# Mutations in a minibinder designed against a bacterial DUF177 domain-containing protein

Target sequence: MLAFKILIDRLKGGHTLKIEEALDPSFLGPEEPELLFKTKVTVKGETYLTDDHLIIHLKAHTKVLIPCAICNQMTEKDLEIDNFYYTEPIEEIRGAVFDYSEALREALLIELPRTVECNGGKCPERAIIAPFLRAEARTDKTTHLPFADLDDIK

Starting binder: SARERREIRRRVREIVERMIRRDDRQIAFLLRRARRTGNPSDRAILLEEARDVLEQLEDLIAIEEALSQ

In silico complex, binder last:
């Protein structure tokens, strides 16, 4: 089976095809300082047709490197989709082949964590900056509280 | 001691400057992803995340300015 490609004719007649691949992560985009790819993207699942839709149902996993939000050390994170469920109307499929790489890319990239912190969430530099960070700004009560820590009132 | 407080202040400024540079790159990365996606729900998520990072960046800049006084 060609990577990312589903031959529609093989699904006709009610057939279900298995998908089990280790895919080169280059489809996720170019490597950047904010995102490096460590492992292939493994996918496992199946694809089939309904009366009016192509169905792709799989799970996916890869490992990426993301800089620590505090010290910038590249930190390994798993990206996992437990239930990738993609539908495409058959009338929208032009030709004999459907390529699911774009759908899978977007689904994986949206799972990227907003922030990553090295050392299991205990970056050594956190203690140095902690007195200067305004943790209450994350509650979004007001945009910027000059006295988020009551000790500042003195 | 005054020397110790000055050294801690210097280290904090260096960490904050690195975080600022990372947040700046992260915003650019999120905006590129938002531009590329064809899914409106995903675009909204990415733009909201970029706004959150921008708010953190503004807080970090304020801290950096205070440390430079």
């Amino acid at each position: 089976m060609l990577a990312f490609k589903i031959l529609i004719d093989r699904l006709k007649g009610g057939h279900t095809l298995k998908i089990e691949e280790a895919l080169d992560p280059s489809f996720l985009g170019p490597e950047e300082p904010e995102l490096l790819f460590k492992t292939k993207v493994t996918v496992k699942g199946e694809t089939y047709l309904t009366d009016d839709h192509l169905i792709i149902h799989l799970k996916a996993h890869t490992k990426v490197l993301i800089p620590c939000a505090i010290c910038n050390q590249m930190t390994e994170k798993d990206l996992e989709i437990d239930n990738f469920y993609y539908t495409e109307p058959i009338e929208e499929i032009r030709g004999a082949v459907f390529d699911y790489s774009e759908a899978l890319r977007e689904a994986l990239l949206i799972e990227l964590p907003r922030t990553v912190e090295c050392n299991g969430g205990k970056c050594p530099e956190r203690a140095i900056i902690a007195p200067f960070l305004r943790a209450e700004a994350r509650t979004d009560k007001t945009t910027h509280l000059p006295f988020a820590d009551l000790d500042d009132i003195k | 001691s005054a020397r110790e407080r000055r050294e801690i202040r210097r280290r904090v400024r260096e960490i904050v400057e690195r975080m600022i540079r990372r947040d700046d790159r992260q915003i650019a990365f999120l905006l590129r992803r938002a531009r590329r996606t064809g899914n409106p729900s995903d675009r909204a998520i990415l733009l909201e995340e970029a706004r959150d990072v921008l708010e953190q960046l503004e807080d970090l800049i304020a801290i950096e300015e205070a440390l430079s006084q």

All structures and effects described here are computed predictions, and none has been confirmed by experiment.

## Leucine for Val12, valine for Arg36, histidine for Leu60

The first step gives the binder leucine in place of Val12, valine in place of Arg36 and histidine in place of Leu60, for a large predicted loss. In the starting design, Val12 in the first helix packs against target Ile128 and Phe132, Arg36 lies near the like-charged target Arg105, and Leu60 in the second helix has no consistent partner. The mutant cannot be placed reliably on the target, so contacts cannot identify the cause. The starting sequence remains the working design.

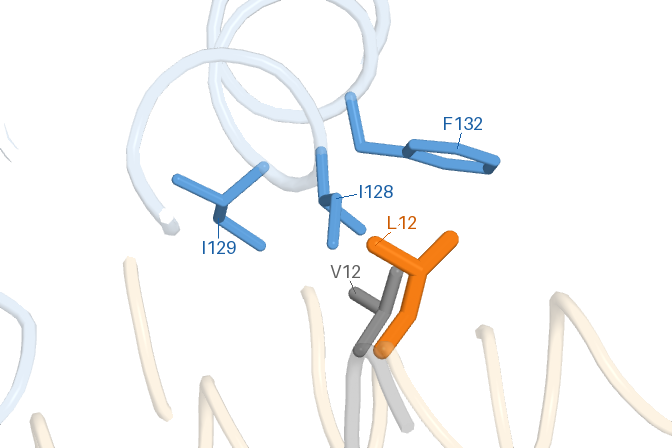
Leucine in place of Val12 near target Ile128, Ile129 and Phe132, with the old side chain gray, the new one orange and target residues blue. In every panel, a dashed line is a polar contact in that particular model; only those that persist from model to model count as bonds in the text.

## Alanine for Val12, valine for Ile15

With alanine in place of Val12 and valine in place of Ile15, the modelled interface improves. Ala12 keeps target Phe132 but releases Ile128, while Val15 retains target Glu125, Ile128 and Ile129. Binder Arg18 gains a backbone hydrogen bond with target Asn72. Smaller side chains may let the first helix settle better against this hydrophobic patch. Both mutations are carried forward.

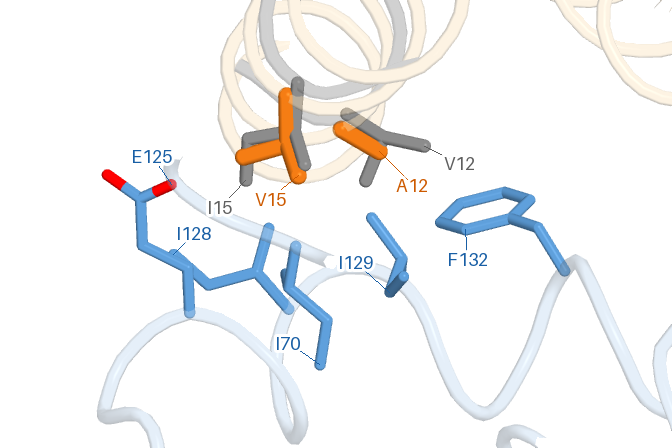
Alanine in place of Val12 and valine in place of Ile15, near target Ile128, Ile129 and Phe132.

## Lysine for Gln26, tyrosine for Leu67

Lysine in place of Gln26 and tyrosine in place of Leu67 bring a large predicted loss. In the first helix, Gln26 only grazes target Glu34 and Arg114, whereas lysine packs on Glu34 and hydrogen bonds to the Arg114 backbone. Near the binder's C-terminus, tyrosine touches target Phe132 as leucine does. These contacts do not explain the loss, and the pair is dropped.

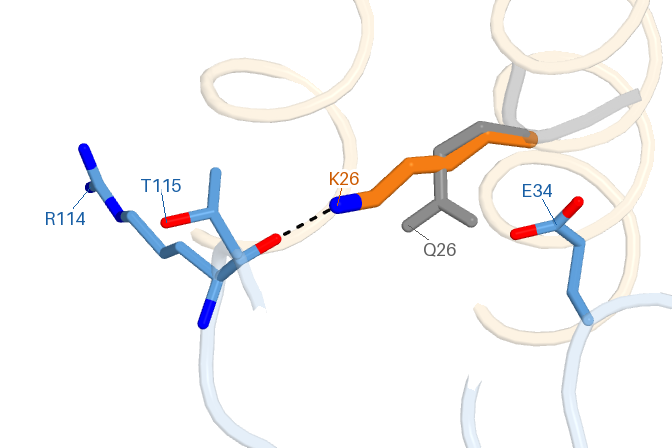
Lysine in place of Gln26, with target Glu34, Arg114 and Thr115.

## Isoleucine for Val15, arginine for Phe29, methionine for Arg36

This step puts isoleucine in place of Val15, arginine in place of Phe29 and methionine in place of Arg36, and the modelled interface deteriorates sharply. Ile15 adds target Ile70, but Met36 loses target Arg105. At first-helix position 29, broad aromatic packing on target Glu32, Glu34 and Leu35 gives way to a salt bridge with Glu32. Lost packing is a plausible cause, though it is not isolated. None is kept.

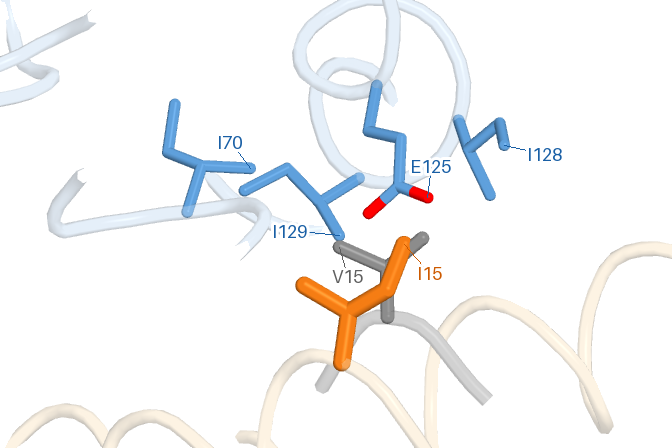
Isoleucine in place of Val15, with target Ile70, Glu125, Ile128 and Ile129.

## Leucine for Asp52, phenylalanine for Leu60

Leucine in place of Asp52 and phenylalanine in place of Leu60, both in the second helix, produce a predicted loss. Phe60 turns a marginal contact with target Leu133 into packing, but Leu52 forfeits the salt bridge to target Arg114 and hardly reaches it. Either mutation could be responsible, and the working design stands.

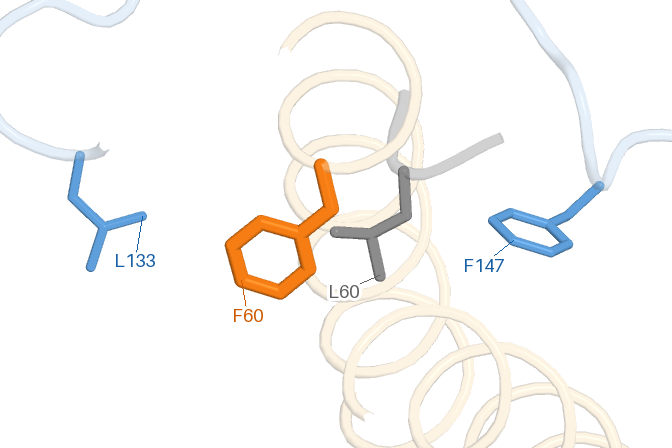
Phenylalanine in place of Leu60, beside target Leu133 and Phe147.

## Isoleucine for Val16, glutamate for Arg33, methionine for Leu46

The modelled interface deteriorates with isoleucine in place of Val16, glutamate in place of Arg33 and methionine in place of Leu46. Ile16 packs more fully on target Ile129, and Met46 stays on target Ile110. Position 33 trades a hydrogen bond to the target Leu109 backbone for packing there and a salt bridge to target Arg105. The binder also shifts, and its Phe29 loses target Glu34 and Leu35, which may outweigh the new contacts. All three are discarded.

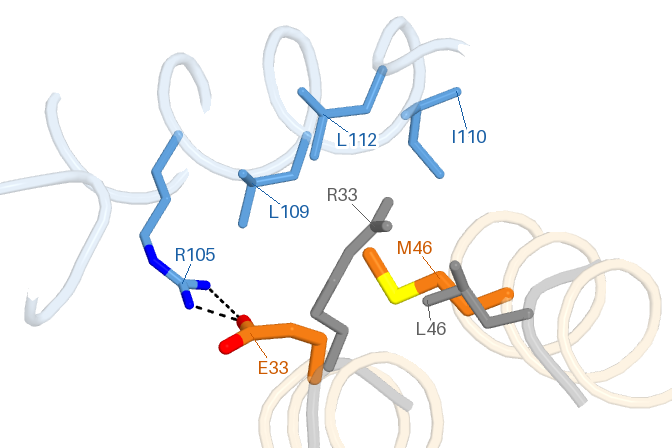
Glutamate in place of Arg33 and methionine in place of Leu46, near target Arg105, Leu109 and Ile110.

## Arginine for Gly38, asparagine for Asp42

Arginine in place of Gly38 and asparagine in place of Asp42 yield a predicted gain. Early in the second helix, Asn42 preserves packing on target Ile110 while removing a negative charge beside target Glu106. The binder's connecting loop now engages Glu106, through backbone hydrogen bonds from Arg38 and Asn39 and packing by Thr37. Relief of repulsion probably helps the loop approach. Both mutations join the working design.

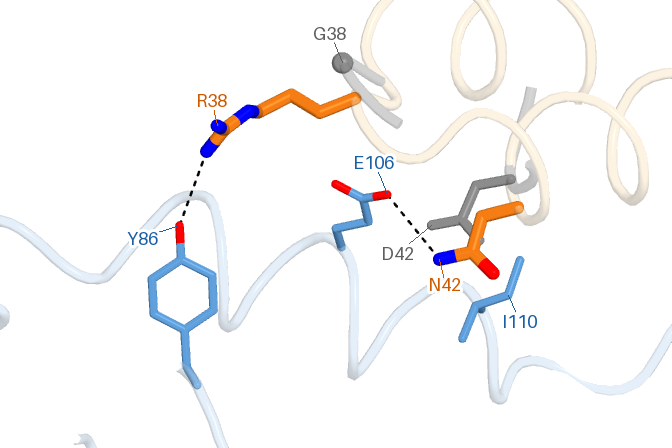
Arginine in place of Gly38 and asparagine in place of Asp42, near target Glu106 and Ile110.

## Lysine for Arg25, serine for Arg36

A predicted loss follows from lysine in place of Arg25 and serine in place of Arg36. Both arginines lie in the first helix and form salt bridges, to target Glu34 and Glu102 respectively. Lys25 merely packs on Glu34, and Ser36 only brushes target Arg105. Losing two charge pairs on this acidic surface may account for the result, and neither mutation is retained.

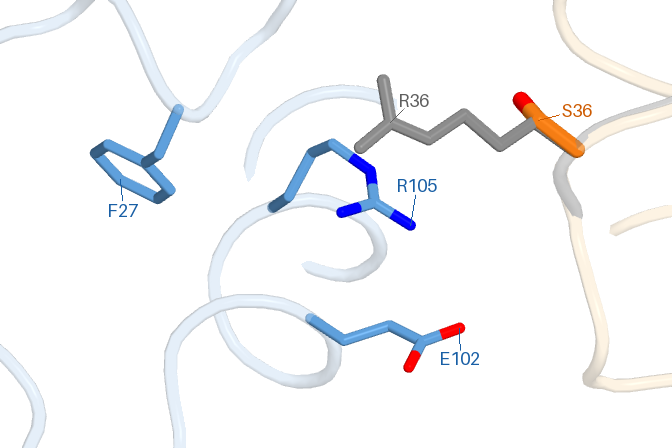
Serine in place of Arg36, near target Glu102 and Arg105.

## Phenylalanine for Leu30, alanine for Glu49, valine for Leu67

With phenylalanine in place of Leu30, alanine in place of Glu49 and valine in place of Leu67, the modelled interface improves. Phe30 reaches from the first helix to target Arg114, where leucine has no lasting contact, and aromatic rings commonly pack well against arginine. Ala49 still touches Arg114 from the second helix, and Val67 still touches target Phe132, now joined by binder Ile8. The three advance together, their separate contributions unknown.

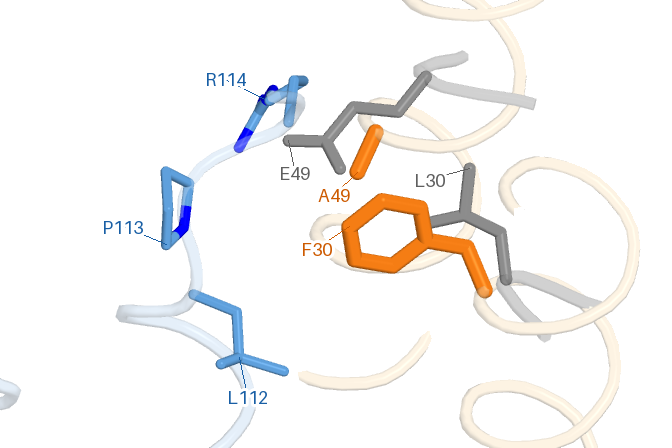
Phenylalanine in place of Leu30 and alanine in place of Glu49, around target Leu112, Pro113 and Arg114.

## Histidine for Asp23, lysine for Arg25

Histidine in place of Asp23 and lysine in place of Arg25 give a predicted gain. The previously unengaged position 23, midway along the first helix, now packs its ring on target Phe147. Lys25 gives up the salt bridge to target Glu34, but binder Arg22 takes it over and also hydrogen bonds to target Asn72. This compensation may explain why lysine is tolerated here, unlike in its pairing with Ser36. Both mutations are adopted.

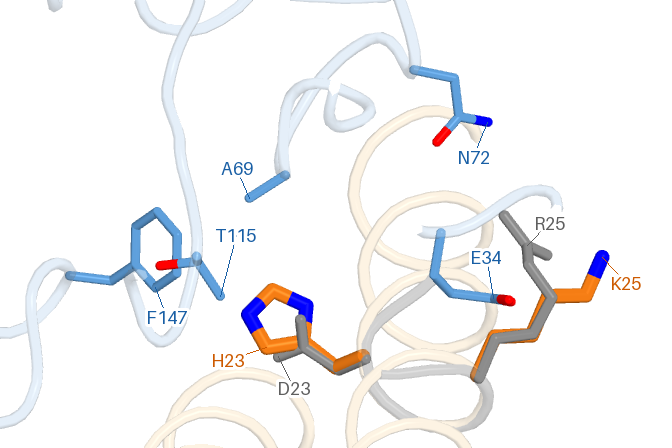
Histidine in place of Asp23 and lysine in place of Arg25, with target Glu34, Asn72 and Phe147.

## Lysine for Arg18, methionine for Phe29

Lysine in place of Arg18 and methionine in place of Phe29 leave the modelled interface essentially unchanged. Lys18 keeps the salt bridge to target Glu125 but loses a hydrogen bond to the target Ile70 backbone. Met29 holds target Glu34 and Leu112 while releasing Glu32 and Leu35. Preserving charge and hydrophobic character seems sufficient, but the working design is not replaced.

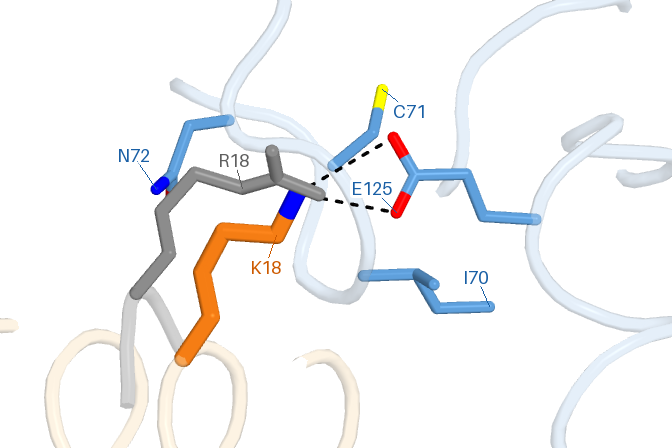
Lysine in place of Arg18, with target Ile70, Cys71, Asn72 and Glu125.

## Phenylalanine for Ile8, valine for Asp52

Phenylalanine in place of Ile8 and valine in place of Asp52 are predicted to be about neutral. Early in the first helix, Phe8 adds target Pro131 to the Phe132 contact. Val52 packs on target Arg114 without the salt bridge, suggesting that this bridge is dispensable or that Phe8 offsets its loss. Neither is carried forward.

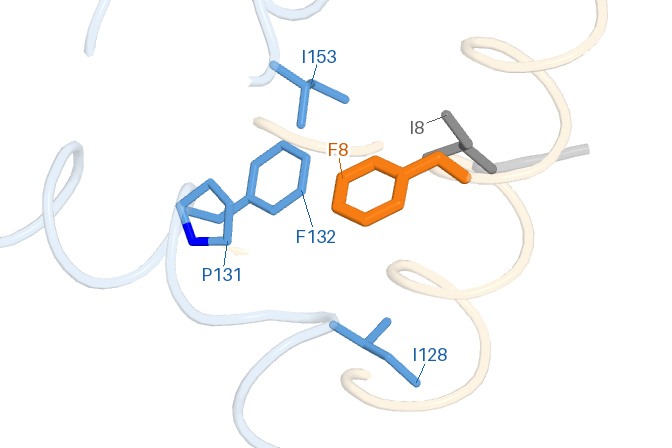
Phenylalanine in place of Ile8, near target Pro131 and Phe132.

## Tyrosine for Phe29, isoleucine for Ala49, asparagine for Asp52

Tyrosine in place of Phe29, isoleucine in place of Ala49 and asparagine in place of Asp52 make the modelled interface deteriorate. Tyr29 loses target Leu112. Ile49 and Asn52 both pack on target Arg114, but the salt bridge disappears, as do those from binder Arg22 and Arg33 to target Glu34 and Glu32. Disturbance around these glutamates, perhaps by the added hydroxyl, may be the cost. The set is dropped.

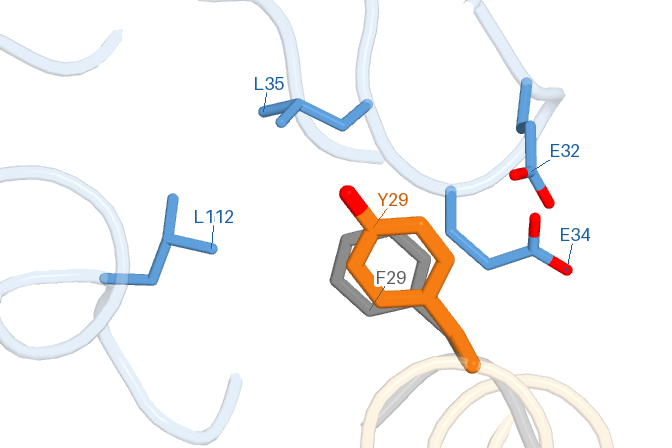
Tyrosine in place of Phe29, among target Glu32, Glu34, Leu35 and Leu112.

## Threonine for Val15, methionine for Ile45, asparagine for Val67

Little predicted change comes from threonine in place of Val15, methionine in place of Ile45 and asparagine in place of Val67. Thr15 keeps target Ile129 but loses Ile128, while Met45 and Asn67 maintain the contacts with target Ile110 and Phe132. Binder Arg13 and Ile63 replace Ile8 on Phe132, possibly compensating for the more polar side chains. The working design stays.

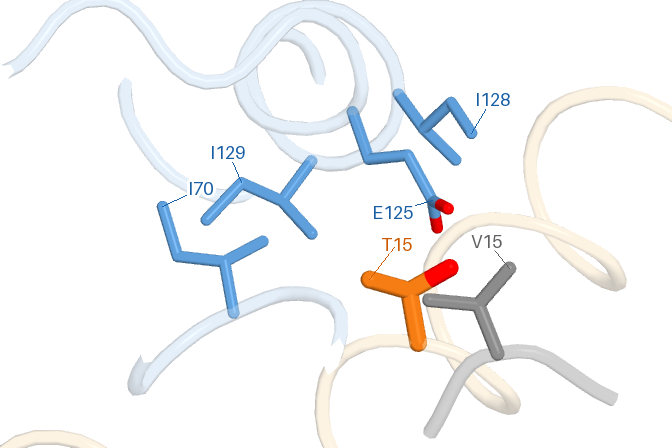
Threonine in place of Val15, near target Ile128 and Ile129.

## Serine for Asn39, phenylalanine for Ala49

The modelled interface holds roughly steady with serine in place of Asn39 and phenylalanine in place of Ala49. In the loop, a faint contact with target Glu106 becomes a backbone hydrogen bond. Phe49 touches target Ile110 as well as Arg114, so there appears to be room for bulk here. The added contacts bring no clear benefit, and neither mutation is kept.

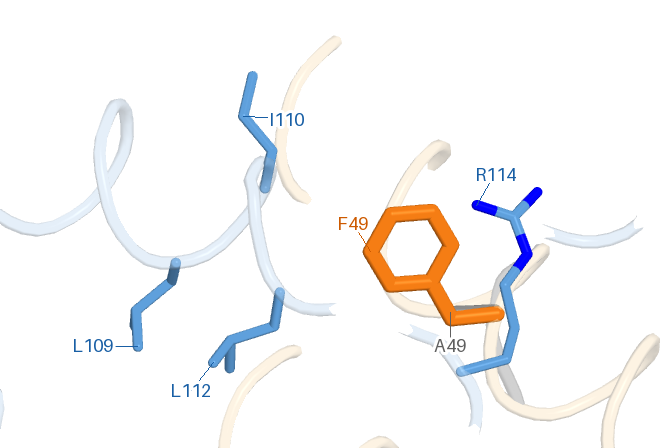
Phenylalanine in place of Ala49, near target Ile110 and Arg114.

## Tyrosine for Arg18, glutamate for Arg22

Tyrosine in place of Arg18 and glutamate in place of Arg22 result in a predicted loss. Tyr18 packs on target Ile70, Cys71 and Asn72 and forms hydrogen bonds there, but cannot make the salt bridge to target Glu125. Glu22 loses the bridge to target Glu34 and scarcely contacts target Pro67, Ala69 or Asn72. Positive charge probably matters along this stretch of the first helix, and both mutations are rejected.

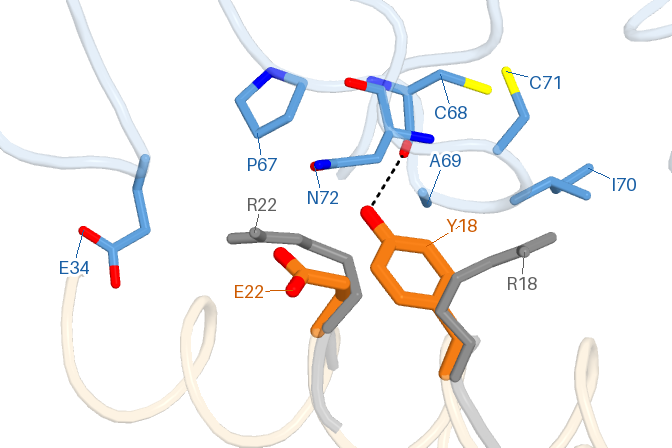
Tyrosine in place of Arg18 and glutamate in place of Arg22, near target Glu34, Ala69, Ile70 and Asn72.

## The final design and the target's preferences

The best design is the one reached with His23 and Lys25, which also carries Ala12, Val15, Phe30, Arg38, Asn42, Ala49 and Val67. It shows a large predicted gain over the start, and its interface is modelled with confidence.

Final binder: SARERREIRRRAREVVERMIRRHDKQIAFFLRRARRTRNPSNRAILLEAARDVLEQLEDLIAIEEAVSQ

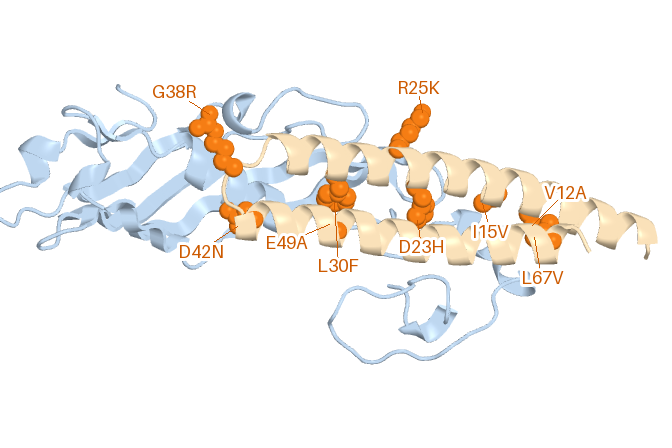
The final complex, with the target pale blue, the binder pale orange and side chains that differ from the start as orange spheres.

Because mutations are tested in groups, preferences at single positions are inferences. The predictions favor compact side chains at binder positions 12 and 15, against the hydrophobic target patch of Ile128, Ile129 and Phe132. They favor rings at 23 and 30, packing on target Phe147 and Arg114, and phenylalanine or methionine at 29, reaching target Leu112. Hydrophobic residues at 45 and 46 cover target Ile110, while 49 accepts either a small or a large side chain.

The target's glutamates appear to want positive partners: binder position 18 for Glu125, 22 for Glu34, 32 and 33 for Glu32, and 38 for Glu102. Beside target Glu106, neutral asparagine suits binder position 42. The predictions argue against acidic residues at 22, 33 or 42, arginine or tyrosine at 29, and bulk added only to make more contacts, especially where it comes at the expense of existing charge pairs.